# Holding a Strand and Its Loops: An Antibody Fv on a DUF721 Domain

## The target and its site

The target is a DUF721 domain-containing protein from Terriglobus; DUF marks a domain family of unknown function.

Target sequence: MQTMRDLLRSVLGDSLSALPPVERLAAAWPVAAGSSIAVHSLVARLEGTVVTVHVADRAWLQQLRSMTPQLRGELSRIARVPLTDILFEYSHD

The binder is an antibody Fv, a heavy chain (HC) paired with a light chain (LC).

Starting binder: VH: EVQLQQSGAELVRAGSSVKMSCKASGYTFTNGQMNWVKQRPGQGLEWIGYILTLSGYTKYNEKFKGKTTLTVDKSSSTAYMQLRSLTSEDSAVYFCARIDTDDDNDFKVYWGQGTTLTVSS VL: DIQMTQTTSSLSASLGDRVTISCRASQDISNYLNWYQQKPDGTVKLLIYYASNLGSGVPSRFSGSGSGTDYSLTISNLEQEDIATYFCQQTFNYPFTFGGGTKLEIK

Computed backbone of the complex, before any changes:
């Protein structure tokens, strides 16, 4: 499972290389965060090296913020975009 | 192209405050990350913090939290850094540096020319 | 805080030489490492980001390498305009920190 995830991350990164950075991050987000989180969230914007993710489920905000180091690393690796932070913002659908 | 023009040199008394500016031109000001960096002779470079010019979100190096306030004025495309309770330790050249990753797969950093601050006792 | 060490503070070389400038982090920074050039007039420019990616408009004689805690900037075929001080910076964790700099002079 983890070996297959590593392979998928590499293949996805190669496929995305032609997209603008914010679009690469948006496509990579479901892989980095997992499907249960991704259904209720989206990459909203990129400002330098800081990406903002809108979250539709308020119950996830505190936990996502605590997971920022892991999520930042995975998202940056998959999207091939240098990231120093992820900001999570609650947003109604 | 993108240019960052910083305000002129400052000579101020210890205990006072100073506010210096960094004016951007050549692109939309509101979609960037504006960093500030301190350079003292013999002390190297220190990262002070950044402000996200669209959202207004700020992040500070804890060493400068309380000393420094970062702001933006979108109407004039200008970022500001205020330093308070000045001491001789604040004498330095201060740079603004914009980071941009919205360009075609390029990571870009644009630096201002620096503002020299001298604090007299 | 992550400490960044450039043990060589000053370096002298001839035109056409190949020089290597080292930078060491106090912990693994996972290639979150930039290199900057500061000219004698004080102007600063990005050379390398994410350890090995060449900055926009930077000549190909500049290259970055390394991983983990040990990183290097290499300048091949040294030219007169390369007279500058070179700084590394980590952006892995807050606060972002710089090396002490390496001043390059041409004989």
């Amino acid at each position: 499972m983890q070996t297959m995830r590593d392979l998928l991350r590499s293949v996805l990164g190669d496929s995305l290389s032609a997209l603008p950075p914010v679009e690469r991050l948006a496509a990579a987000w479901p892989v980095a965060a997992g499907s249960s989180i991704a259904v209720h969230s989206l990459v909203a914007r990129l400002e330098g090296t800081v990406v903002t993710v809108h979250v539709a489920d308020r119950a996830w905000l505190q936990q996502l913020r605590s997971m920022t180091p892991q999520l930042r690393g995975e998202l940056s690796r998959i999207a091939r975009v240098p990231l120093t932070d992820i900001l999570f913002e609650y947003s109604h659908d | 192209e993108v240019q960052l023009q910083q305000s002129g040199a400052e000579l101020v008394r210890a205990g006072s405050s100073v506010k210096m500016s960094c004016k951007a031109s050549g692109y939309t000001f509101t979609n960037g990350q504006m960093n500030w960096v301190k350079q003292r002779p013999g002390q190297g470079l220190e990262w002070i913090g950044y402000i996200l010019t669209l959202s207004g979100y700020t992040k500070y190096n804890e060493k400068f939290k309380g000393k420094t306030t970062l702001t933006v004025d979108k109407s004039s495309s200008t970022a500001y850094m205020q330093l308070r309770s000045l001491t001789s330790e604040d004498s330095a050249v201060y740079f603004c540096a914009r980071i941009d990753t919205d360009d075609d797969n390029d990571f870009k950093v644009y630096w201002g020319q620096g503002t020299t601050l001298t604090v007299s006792s | 805080d992550i400490q960044m060490t450039q043990t060589t503070s000053s370096l002298s070389a001839s035109l056409g030489d190949r020089v290597t400038i080292s930078c060491r982090a106090s912990q693994d920074i996972s290639n979150y490492l930039n290199w900057y050039q500061q000219k004698p007039d004080g102007t600063v420019k990005l050379l390398i980001y994410y350890a090995s990616n060449l900055g926009s408009g930077v000549p190909s004689r500049f290259s970055g390498s390394g991983s983990g805690t040990d990183y290097s900037l290499t300048i091949s075929n040294l030219e007169q305009e390369d007279i500058a001080t070179y700084f590394c910076q980590q952006t892995f964790n807050y606060p972002f920190t710089f090396g002490g700099g390496t001043k390059l002079e041409i004989k």

Both structures and outcomes here are computed, not measured, so experiments could disagree.

Binder residues carry the label HC or LC, numbered sequentially along each chain; residues without a label belong to the target. The site combines strand residues (R45, L46, E47, V50, D85, L87), helix residues (P21, R24, R72, G73) and loop residues (L19, G48, T49 and R80 to T84). Greasy leucine, valine and proline therefore sit among charged arginine, glutamate and aspartate. Each mutant below is compared with the running best, and the reader may pause after each mutation to guess its fate.

## CDR-H1 and CDR-H2 along the strand

The first mutation is HC Q33R, in CDR-H1. Q33 packs against G48 and hydrogen-bonds to T49. The mutant is predicted to be strongly damaging, and the running best stays as it is. The model gives no reliable placement for R33, so its contacts cannot be read. A likely reason is that arginine, longer and charged, does not fit where the neutral glutamine sat.

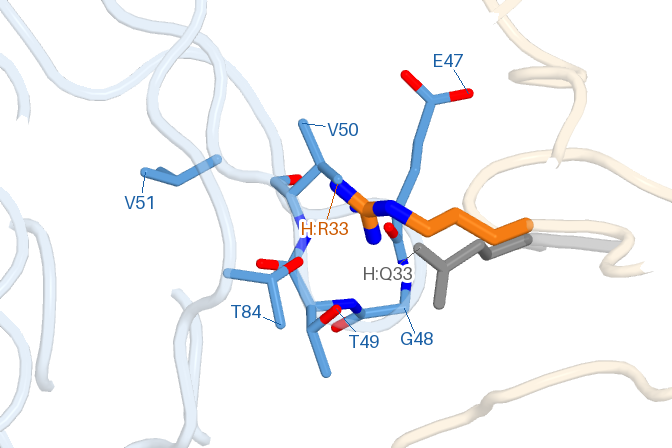
HC Q33R, the variant laid onto the earlier design's pose, with target residues including G48 and T49; the old side chain is gray, the new one orange and the target's residues blue. The close-ups each come from a single predicted structure, whose polar contacts are dashed; some don't hold up in repeat predictions, and the text doesn't count them.

Next comes HC Y50G, in CDR-H2, where Y50 lays its ring against V50. Predicted binding is far weaker, and the mutation is dropped. Again the model offers no trustworthy pose. Glycine has no side chain, so the loss of apolar contact with V50 probably contributes.

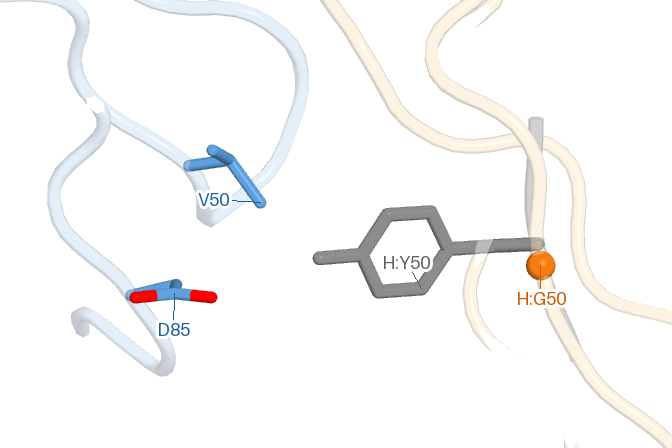
HC Y50G, the variant laid onto the earlier design's pose, with target residues V50 and D85.

The next mutant pairs HC S55T, in CDR-H2, with HC N105Y, in CDR-H3. S55 hydrogen-bonds to E47 through both backbone and side chain, while N105 only grazes P21 and R24. The pair is predicted to be tolerated: binding is about unchanged, and the running best stays. T55 loses the E47 bonds and makes only slight contact with R45, and the backbone bond from HC L54 to E47 goes too. Y105, meanwhile, packs over A18, L19 and P20 and hydrogen-bonds to the backbone of A18. The new contacts may offset the lost ones, but the pair does not show what either mutation does alone.

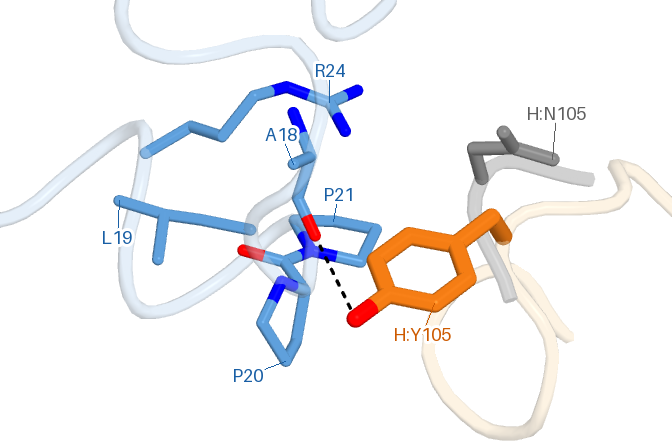
HC N105Y, with target residues A18, L19, P20, P21 and R24.

HC Q33Y returns to the CDR-H1 glutamine, which still packs on G48 and bonds to T49. This mutant underperforms the running best in silico by a wide margin and is not kept. Y33 has no reliable modelled position. Tyrosine is uncharged, so charge alone cannot account for both failures at this position; both replacements are bulkier than glutamine, which may be what the site resists.

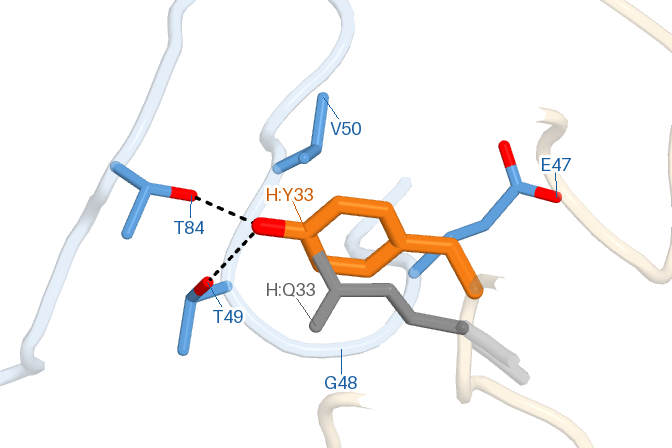
HC Q33Y, with target residues including E47, G48, T49 and V50.

## CDR-H3 and the helix arginines

Two mutations now arrive together: HC G32A, in CDR-H1, and HC I99V, in CDR-H3. G32 makes slight contact with E47, and I99 packs on G48. The double mutant outperforms the running best in silico, and both mutations are carried forward. A32 touches E47 and G48 lightly, V99 still packs on G48, and a hydrogen bond from LC Y32 to S76 disappears. These contacts do not explain the gain, and nothing separates the two contributions.

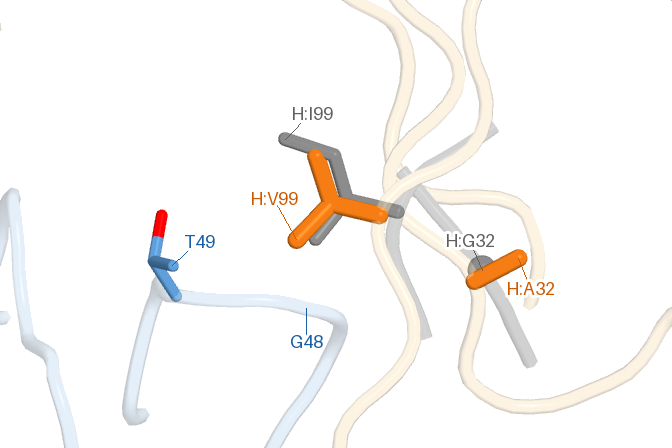
HC I99V and HC G32A, with target residues G48 and T49.

HC N105G follows. In the new running best, the N105 side chain bonds to R24 and to the backbone of S17, and also packs on R24. Even so, predicted binding is stronger with glycine, and N105G joins the running best. G105 only skims P21, R24, R80 and P82. Nearby, the backbone of HC D104 now hydrogen-bonds to R24 and LC Y32 packs on R72, while HC V99 loses its packing on G48 and LC F96 its packing on T84. Perhaps the small glycine leaves room for the loop to settle closer to the target.

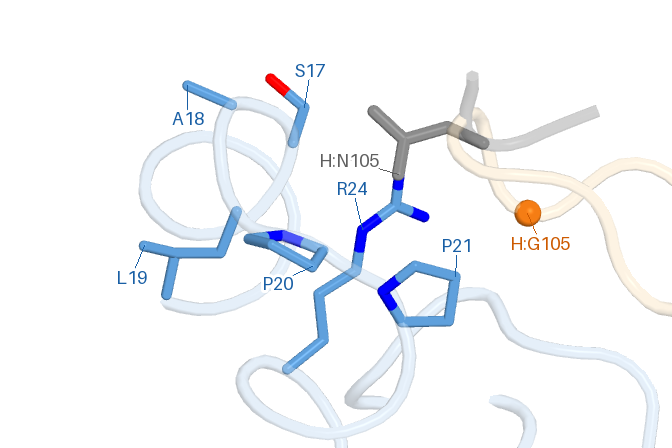
HC N105G, with target residues including S17, P21 and R24.

The next mutant combines HC D103W, in CDR-H3, with LC Y32I, in CDR-L1. D103 lies lightly against L19, P20, P21 and R24; LC Y32 packs on R72. Together the mutations are predicted to be damaging, and neither is kept. W103 does pack on P20 and P21, and its backbone bonds to R24, but I32 makes only slight contact with R72. One plausible cost is the loss of aspartate's negative charge near the positive R24, though the pair cannot show which mutation does the harm.

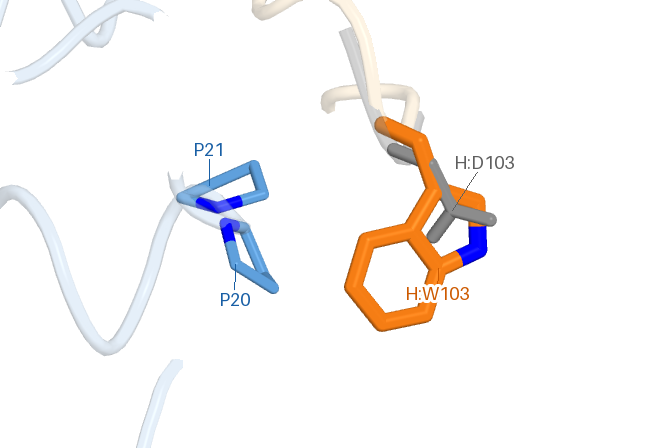
HC D103W, with target residues P20 and P21.

## The light-chain edge and the outer end of CDR-H2

LC F92Y adds a hydroxyl to a CDR-L3 ring. F92 reaches the target through its backbone, which hydrogen-bonds to R72. The mutation is tolerated in silico, with binding predicted to be about the same, and the running best is unchanged. Y92 keeps the same backbone bond. Since that bond does not rely on the side chain, a small change to the ring plausibly matters little.

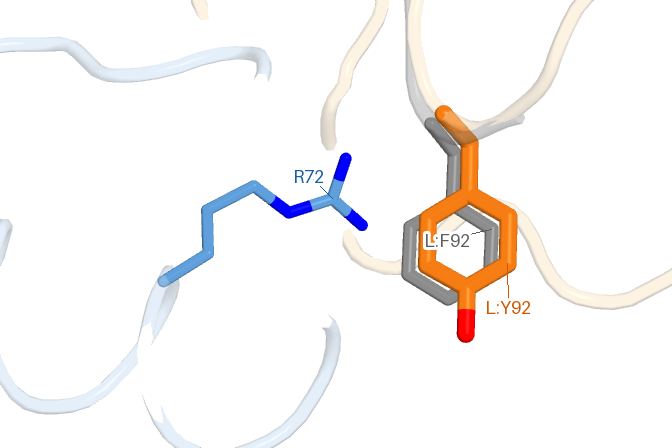
LC F92Y, with target residue R72.

HC Y57I, in CDR-H2, replaces an aromatic ring that packs on L87 with a branched aliphatic side chain. Predicted binding again barely moves, so the mutation is not adopted. I57 also packs on L87, which suggests that this spot accepts either kind of apolar surface.

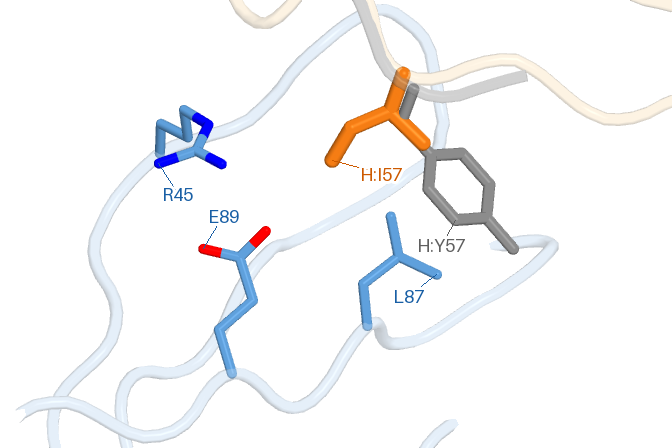
HC Y57I, with target residues R45, L87 and E89.

HC S55T is now made on its own, in the running best that carries A32, V99 and G105. S55 again bonds to E47 through backbone and side chain. This time the mutation is predicted to be severely damaging, and serine stays. T55 loses both bonds to E47 and merely brushes R45; HC L54 no longer packs on E47, nor HC F107 on P82, although LC F96 regains T84. Threonine can still hydrogen-bond, so its extra methyl group may be what disturbs the fit. The earlier pair containing S55T was tolerated, but N105Y accompanied it and the background differed, so the source of the contrast remains open.

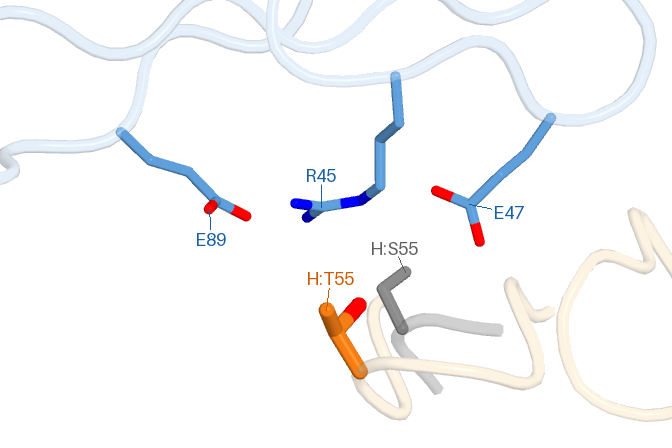
HC S55T, with target residues R45, E47 and E89.

## The length of CDR-H3, and CDR-H2 once more

HC G105W puts a large aromatic ring where glycine makes only slight contact with P21, R24, R80 and P82. Predicted binding is weaker, and G105 remains. W105 gains packing on A18, L19 and P20, but the backbone bond from HC D104 to R24 is lost. The added bulk may pull the loop out of its better arrangement.

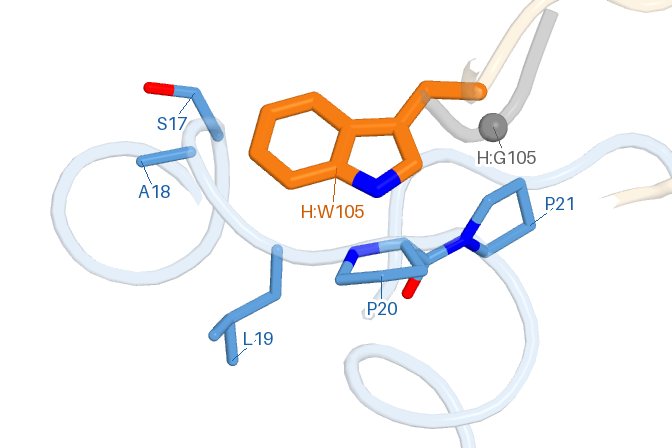
HC G105W, the old binder laid onto the new pose, with target residues S17, A18, L19, P20 and P21.

HC T101D alters a residue deeper in the interface. T101 packs on P21 and L46, and its side chain hydrogen-bonds to the backbone of G48. The mutant falls far behind the running best in silico and is set aside. No dependable pose is available for D101. An acidic side chain is probably a poor match for the apolar surfaces of P21 and L46.

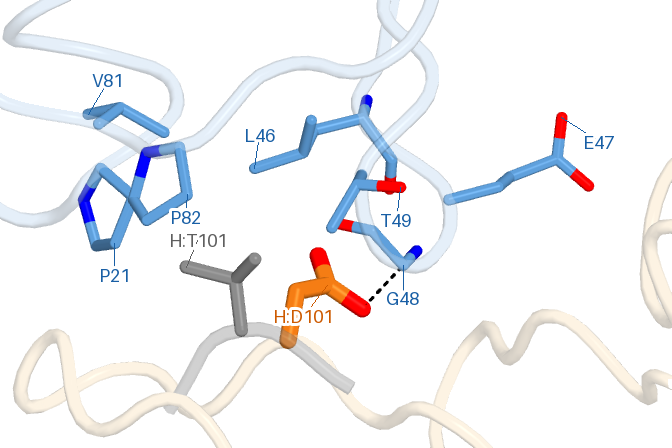
HC T101D, with target residues including P21, L46, E47 and G48.

HC G105F tries another aromatic ring at the glycine with the light contacts to P21, R24, R80 and P82. It too is predicted to be damaging, and glycine is retained. F105 packs on A18, L19, P20, P21 and R24, while LC Y49 gains P82 and LC F96 gains T84. Against this, HC N31 loses its backbone-to-backbone bond with G48, and HC D104 loses its backbone bond to R24. As with tryptophan, added bulk may cost the loop more than its new packing returns.

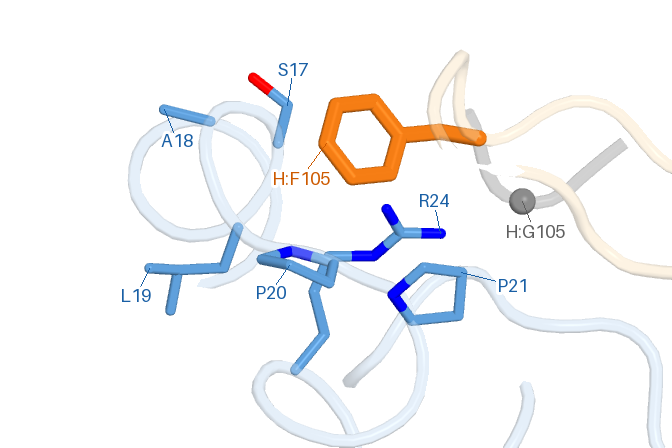
HC G105F, with target residues including A18, L19, P20, P21 and R24.

HC L52F and HC Y57W come as a pair in CDR-H2. L52 packs on E47 and V50, and Y57 on L87. Predicted binding is far weaker, and both original residues stay. Neither new side chain has a reliable modelled position. Both are larger than those they replace, so crowding is a reasonable suspicion, but the pair cannot assign blame.

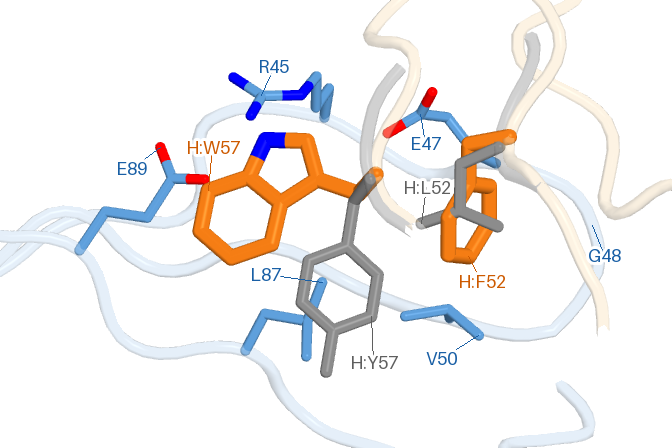
HC Y57W and HC L52F, the variant laid onto the earlier design's pose, with target residues including E47, V50 and L87.

HC F107L, near the end of CDR-H3, exchanges a ring that packs on T49 and P82 for a smaller aliphatic side chain. The mutation is predicted to be advantageous and enters the running best. L107 keeps P82 but gives up T49. The backbone of HC D103 gains a hydrogen bond to R24, while HC T101 loses its packing on L46. The smaller side chain may let the loop sit better, though the contacts alone do not settle the matter.

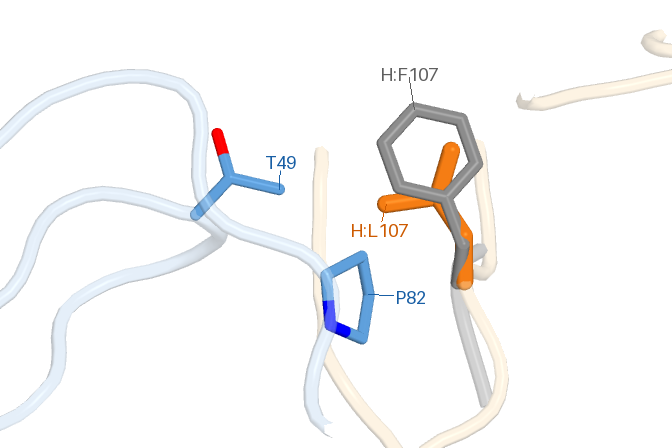
HC F107L, with target residues T49 and P82.

This last mutant is the overall best, combining HC G32A, I99V, N105G and F107L. Its binding is predicted to be far stronger than that of the starting design.

Final binder: VH: EVQLQQSGAELVRAGSSVKMSCKASGYTFTNAQMNWVKQRPGQGLEWIGYILTLSGYTKYNEKFKGKTTLTVDKSSSTAYMQLRSLTSEDSAVYFCARVDTDDDGDLKVYWGQGTTLTVSS VL: DIQMTQTTSSLSASLGDRVTISCRASQDISNYLNWYQQKPDGTVKLLIYYASNLGSGVPSRFSGSGSGTDYSLTISNLEQEDIATYFCQQTFNYPFTFGGGTKLEIK

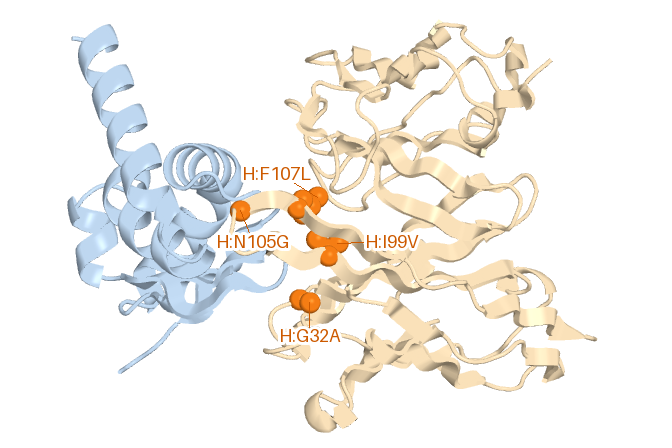
The whole final complex, with the target pale blue, the binder pale orange and the side chains that differ from the start shown as orange spheres.

## What this target wants from a binder

The predictions favor a heavy chain that follows the strand and turn from E47 to V50 closely. At HC 33 they favor glutamine, whose side chain bonds to T49; arginine and tyrosine are both strongly disfavored. HC 50 needs a side chain to cover V50, and tyrosine serves where glycine does not. Serine is the safer choice at HC 55, facing E47, since threonine is costly alone in the improved background, despite being tolerated earlier beside N105Y.

HC L52 covers E47 and V50, and HC 57 needs apolar surface for L87, from either tyrosine or isoleucine. Enlarging both positions at once is disfavored, with the responsible one unknown.

In CDR-H3, a small polar threonine at HC 101 suits the G48 backbone and the nearby prolines, whereas aspartate does not. HC 105 favors glycine: tryptophan and phenylalanine gain packing yet lose predicted strength. HC 107 favors leucine over phenylalanine. The backbones of HC D103 and D104 hold R24 in the final model, so changes that disturb this stretch deserve caution. Alanine at HC 32 and valine at HC 99 are favored as a pair only.

On the light chain, LC 92 accepts phenylalanine or tyrosine while its backbone holds R72. LC Y32 packs on R72, and LC Y94 packs on and hydrogen-bonds to D85; neither has been tested alone. The broad lesson is that more contact is not always better: here, the predictions favor side chains that fit closely and leave the CDR-H3 backbone free to reach the target.